# Side-chain changes in a minibinder against a Streptomyces DUF7683 protein

The target is a DUF7683 domain-containing protein from Streptomyces.

Target sequence: MFVIASYRKEADSPDGEVDVSEVGAEFFAEILGMRVEALIDVYPLNESQARSVSARTGMTFDFSTHEYFLEALAD

Starting minibinder: SPVDRNAPKFKEALIMLRGFAKRRVEKYGGIEAALKDPEFREAVEGMLEKLKAIYGFTDEEVEAVKERMIEVLREEQ

This is the structural model for those sequences.
């Protein structure tokens, strides 16, 4: 399962979570520069990676107010 | 002093550890139940060792990140 959690820059808890599991593990492995089987943790997303996610999903990102983390969850 | 909880690396590590722990905590029904399980505690310590290496934390900083993560999850319940 893959979720993108959004955090306001001063907050320790997220103000949004988007399930992006339908995108597939191979996409996230590629943009993070990782092997698929290594995707088992939480990873910060930079602006370039976020642009790739936005192109695939239509999700919007605003790095002036928020930070974003990919949560790669093994079931 | 030796732990700056406002440093960007502290917040990043906290968020990474919280996300890692939160999904496991849901399986236990809450943070207090999760903390009683040695398997959960070992998983958290393993993640903390990774974060220590990534960000160059001291042992004091690692402990502060763990303590803050627990506080955050308690507040969220």
């Amino acid at each position: 399962m893959f979720v993108i959690a959004s955090y306001r820059k001063e907050a320790d808890s997220p103000d949004g979570e988007v399930d992006v599991s339908e995108v597939g593990a191979e996409f996230f492995a590629e943009i993070l520069g990782m092997r698929v089987e290594a995707l088992i943790d939480v990873y910060p997303l930079n602006e370039s990676q976020a642009r790739s996610v936005s192109a695939r999903t239509g999700m919007t990102f605003d790095f002036s107010t928020h930070e974003y983390f990919l949560e790669a969850l093994a079931d | 002093s030796p732990v700056d909880r406002n440093a960007p690396k502290f917040k990043e590590a906290l968020i990474m550890l919280r996300g890692f722990a939160k999904r496991r905590v849901e399986k236990y029904g809450g943070i207090e139940a999760a903390l009683k399980d040695p398997e959960f505690r070992e998983a958290v310590e393993g993640m903390l060792e990774k974060l220590k290496a990534i960000y160059g934390f001291t042992d004091e900083e690692v402990e502060a990140v763990k303590e803050r993560m627990i506080e955050v999850l308690r507040e969220e319940q």

All structures and binding outcomes described here are computed predictions rather than measurements.

## Helix 4 and the far end of helix 1

The first candidate combines p.Asp59Glu and p.Glu76Arg in binder helix 4, and the pair is predicted to be tolerated, with binding about level. Position 59 makes no persistent target contact with either side chain. Arg76 keeps the glutamate's hydrogen bond to target Ser13 but no longer packs against it. The starting design remains the template, the running best on which each candidate is built.

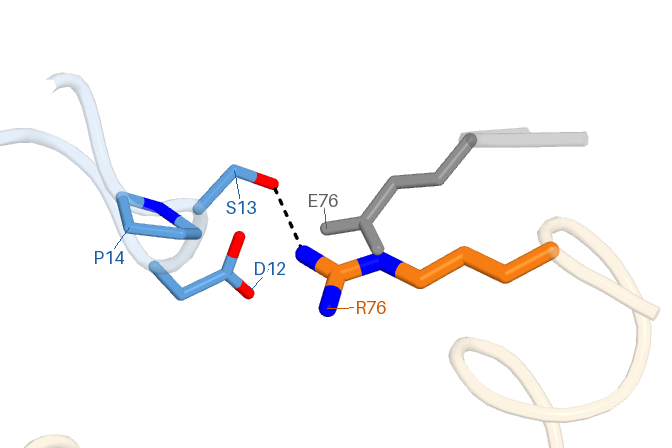
The change p.Glu76Arg near target Asp12, Ser13 and Pro14, with the old side chain gray, the new one orange and target residues blue. Only one of the repeated predictions is pictured each time, with dashes for its possible hydrogen bonds; the description keeps to bonds found in a majority of the models.

In helix 1, p.Arg23Leu and p.Lys27Met together are predicted to strengthen binding. Arg23 forms salt bridges with target Glu17 and Glu71 and rests on Leu73, whereas Leu23 lies across target Met1, Val3, Glu71, Ala72 and Leu73. This largely nonpolar strand surface plausibly suits leucine, and binder Arg18 takes over the pairing with Glu17. Position 27 only grazes the target before and after, although neither change is tested alone. Both enter the template.

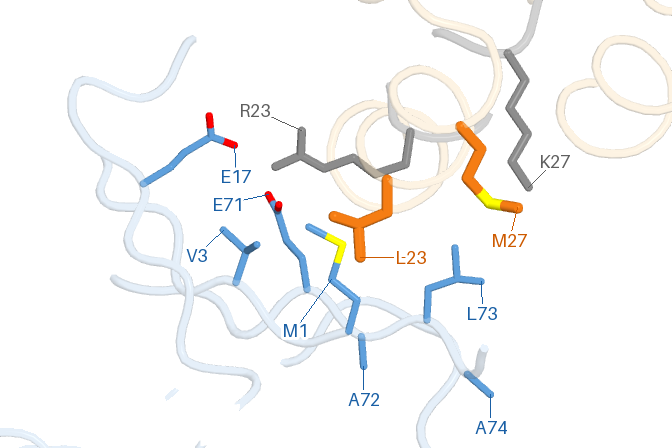
The changes p.Arg23Leu and p.Lys27Met with target Met1, Val3, Glu17 and Glu71 to Ala74.

With p.Val72Ile in helix 4, computed binding goes up sharply. Valine in the template touches target Ser13, while isoleucine reaches Asp12 as well. The extra carbon probably improves the fit against this loop, and the change is carried forward.

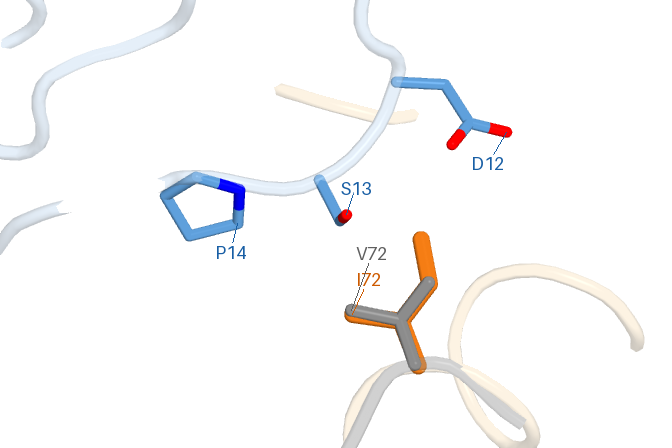
The change p.Val72Ile beside target Asp12, Ser13 and Pro14.

## The aromatic patch and surrounding acidic residues

The helix 1 change p.Ile15Lys is predicted to be severely damaging. Ile15 sits against the rings of target Tyr7 and Phe69. Lysine keeps that packing and adds a salt bridge to target Glu67, but binder Lys11 loses its own bridge to Glu67 and its hydrogen bonds to the backbone of target Lys9 and Ala11. The new charge appears to displace an existing polar network.

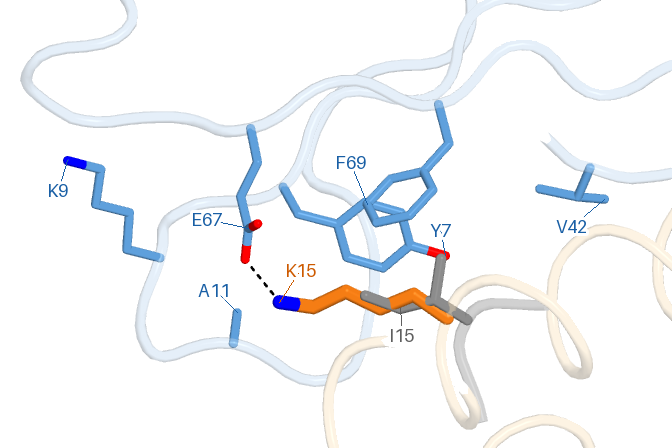
The change p.Ile15Lys among target Tyr7, Lys9, Ala11, Glu67 and Phe69.

A candidate carrying p.Ile15Arg is less likely to bind, by the model. Arginine also lies on the aromatic pair and bridges to target Glu67, at the same cost to binder Lys11. Unlike lysine, it hydrogen-bonds to the backbone of target Arg8, Lys9 and Ala11, which may explain the smaller penalty. The template keeps Ile15.

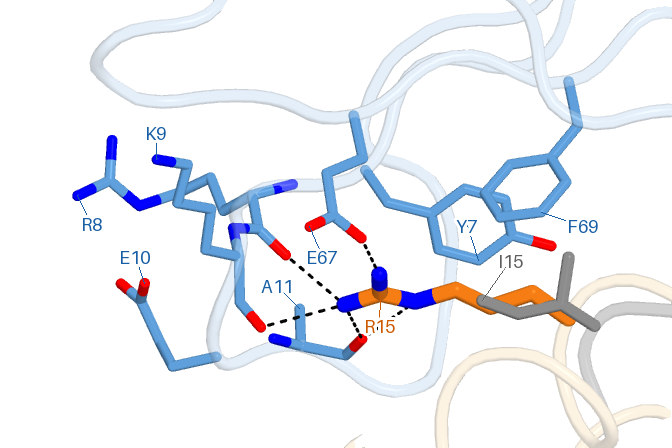
The change p.Ile15Arg with target Tyr7 to Ala11, Glu67 and Phe69.

At the same position, p.Ile15Thr is predicted to weaken binding greatly. The binder can no longer be placed reliably, so its new contacts are unknown. Threonine is branched like isoleucine but smaller and more polar, and presumably covers target Tyr7 and Phe69 poorly.

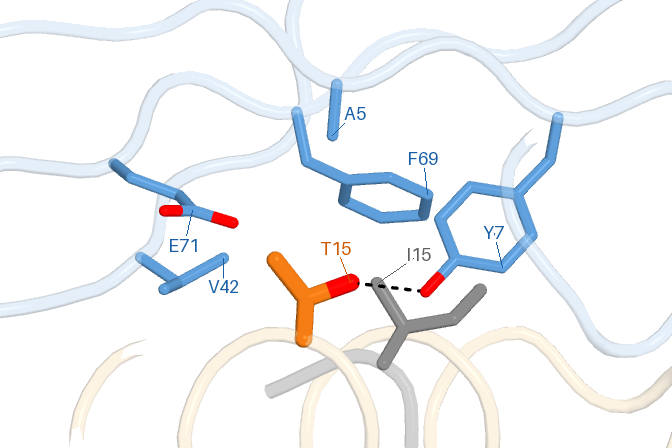
The change p.Ile15Thr near target Tyr7, Val42 and Phe69.

In helix 3, p.Lys50Arg leaves computed binding essentially unchanged. Lys50 has no lasting partner on the target in the template, and arginine gains a salt bridge to target Asp41. That bridge brings no evident benefit, for reasons the contacts do not reveal, and the change is not retained.

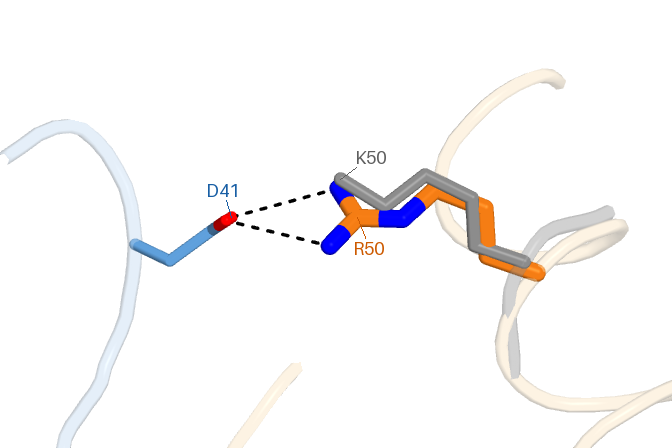
The change p.Lys50Arg and target Asp41.

Back in helix 1, computed binding goes down steeply with p.Ile15Tyr. No dependable bound arrangement emerges. A rigid phenol ring may be too bulky for the space isoleucine fills against target Tyr7 and Phe69. Taken together, the replacements suggest that this site selects for both size and nonpolar character.

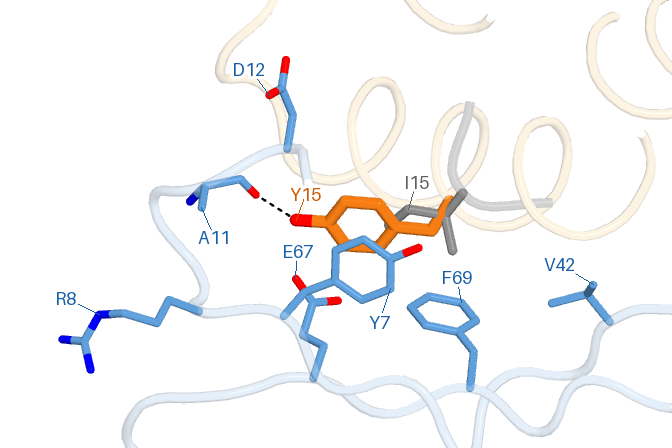
The change p.Ile15Tyr among target Tyr7, Asp12, Val42, Glu67 and Phe69.

One helical turn along, p.Arg18Met is predicted to be highly damaging. Arg18 leans on target Pro14 and forms salt bridges with Glu17 and Glu71. With methionine, the binder's placement becomes uncertain. Methionine offers a long chain without a charge, so the loss of pairing with these acids is the likely cause.

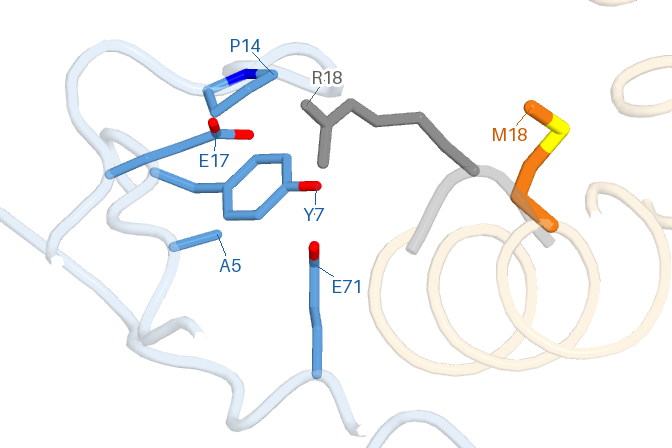
The change p.Arg18Met with target Tyr7, Pro14, Glu17 and Glu71.

Earlier in helix 1, p.Lys11Met makes the design far less likely to bind, by the model. The prediction settles on no trustworthy complex. Methionine lacks the ammonium group through which Lys11 engages target Glu67 and the backbone of Lys9 and Ala11, which suggests that these bonds help anchor the helix.

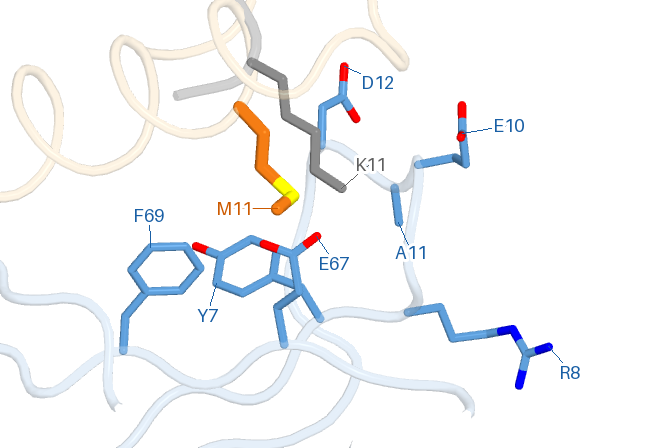
The change p.Lys11Met near target Arg8, Ala11, Glu67 and Phe69.

## The strand surface at Leu73 and the Ile40–Asp41 loop

Pairing p.Gly19Trp in helix 1 with p.Ile72Ala in helix 4 is predicted to weaken binding severely. Gly19 only brushes target Val42 and Glu71, Ile72 rests on target Asp12 and Ser13, and the candidate cannot be positioned with confidence. Tryptophan may crowd the interface and alanine may surrender loop packing, but their effects cannot be separated. Neither is kept.

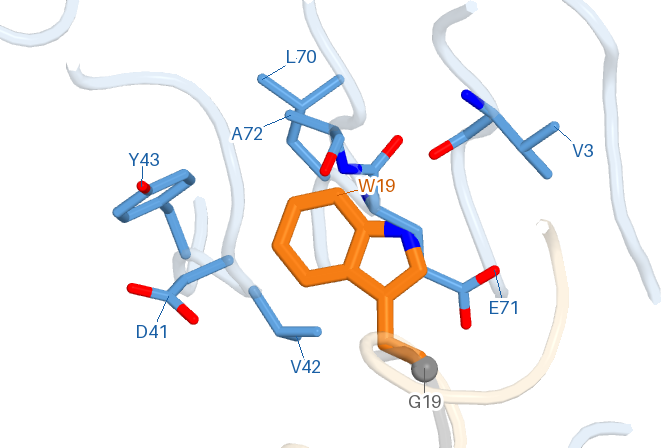
The change p.Gly19Trp, overlaid on the template's pose, with target Val3, Asp41, Val42 and Glu71.

The next candidate carries p.Arg24Pro in helix 1, and its computed binding falls far below the template's. Arg24 packs against target Leu73, whereas proline holds no stable contact. Neighbouring binder Leu23 also loses target Met1, Glu71 and Ala72. Proline lacks a backbone amide hydrogen and probably distorts this stretch of helix.

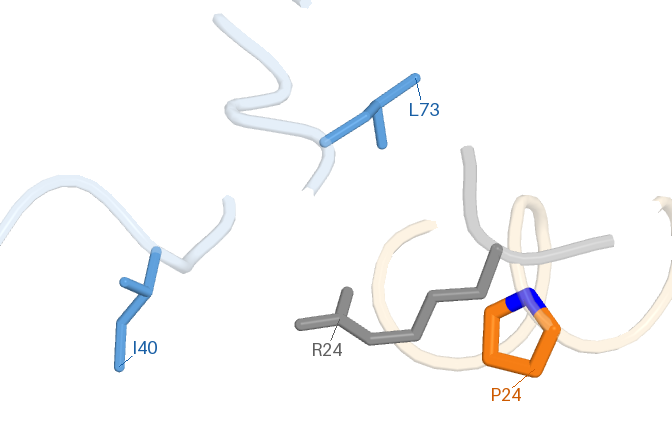
The change p.Arg24Pro beside target Ile40 and Leu73.

The adjacent change p.Leu23Phe is predicted to be strongly damaging. Phenylalanine retains target Met1, Val3, Glu71 and Leu73 but loses Ala72, and binder Arg24 comes away from Leu73. The ring may fit less closely than leucine, although such modest contact differences do not fully explain so large an effect.

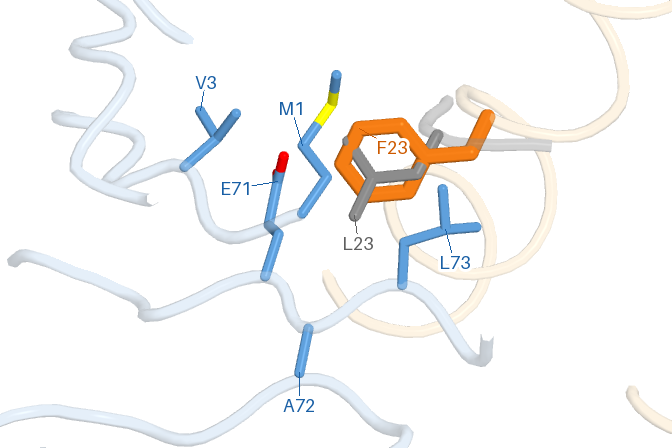
The change p.Leu23Phe over target Met1, Val3 and Glu71 to Leu73.

In helix 3, p.Met47Lys is predicted to be advantageous. Methionine scarcely meets target Asp41, while lysine forms a salt bridge with it, and binder Arg24 gains a hydrogen bond to the backbone of target Ile40. Since a bridge to the same aspartate from position 50 makes little difference, the benefit may depend on geometry or on the accompanying hydrogen bond. Lys47 joins the template.

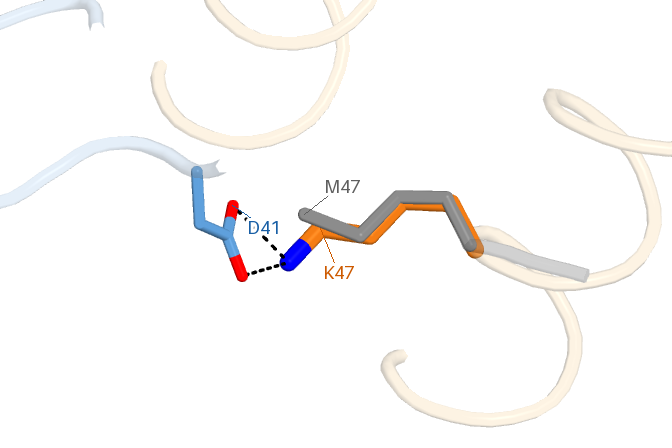
The change p.Met47Lys and target Asp41.

Applied to this updated template, p.Arg24Pro is again predicted to weaken binding greatly. Proline gives up both the hydrogen bond to target Ile40 and the packing on Leu73, and binder Leu23 loses target Met1 and Glu71. A new bridge from binder Lys22 to Glu71, present in both proline candidates, evidently does not compensate.

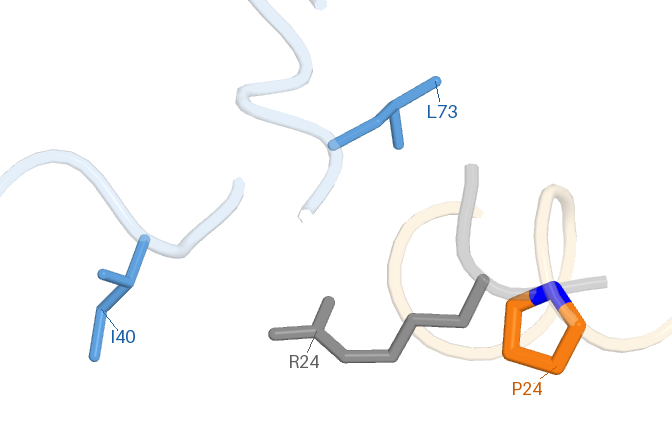
The change p.Arg24Pro in the Lys47 template, with target Ile40 and Leu73.

With p.Gly19Arg in helix 1, the design is much less likely to bind, by the model. Where glycine hardly meets the surface, arginine packs against target Val3, Glu71 and Leu73 and bridges to Glu17 and Glu71. Binder Leu23, however, loses target Met1, Glu71 and Ala72. A large side chain here seems to compete for the leucine's surface, consistent with the crowding suspected for tryptophan. The template keeps Gly19.

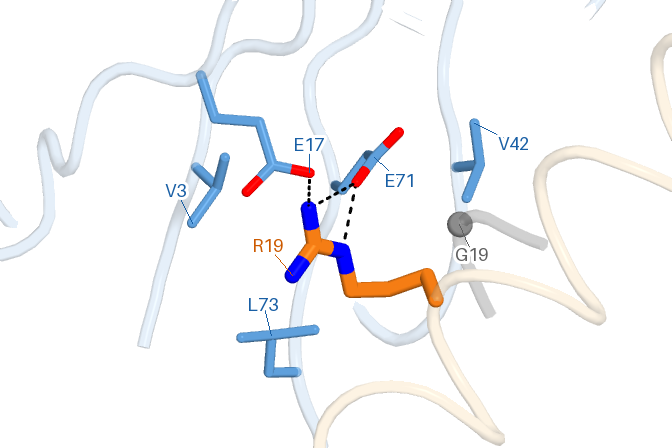
The change p.Gly19Arg among target Val3, Glu17, Val42, Glu71 and Leu73.

## The interface as a whole

The best design carries p.Arg23Leu, p.Lys27Met, p.Met47Lys and p.Val72Ile. It is predicted to bind far better than the starting design, and its interface is modelled with confidence.

Final sequence: SPVDRNAPKFKEALIMLRGFAKLRVEMYGGIEAALKDPEFREAVEGKLEKLKAIYGFTDEEVEAVKERMIEILREEQ

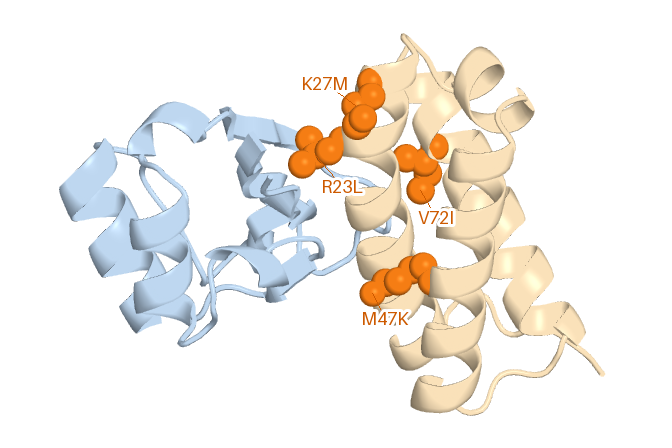
The final complex, with the target pale blue, the binder pale orange and side chains that differ from the start as orange spheres.

The predictions favor a helix 1 that alternates positive charges with medium-sized aliphatic side chains. Lys11 engages target Glu67 and the nearby loop backbone, Ile15 covers target Tyr7 and Phe69, Arg18 pairs with target Glu17 and Glu71, and Leu23 fits the surface around target Val3 and Leu73. On the other helices, they favor Ile72 against target Asp12 and Ser13, and Lys47 opposite target Asp41.

They disfavor removing the charge at binder position 11 or 18, placing charged, small polar or aromatic residues at 15, and introducing phenylalanine at 23 or proline at 24. Position 19 appears best left small. An added salt bridge is not sufficient in itself, and where one displaces established contacts, computed binding goes down.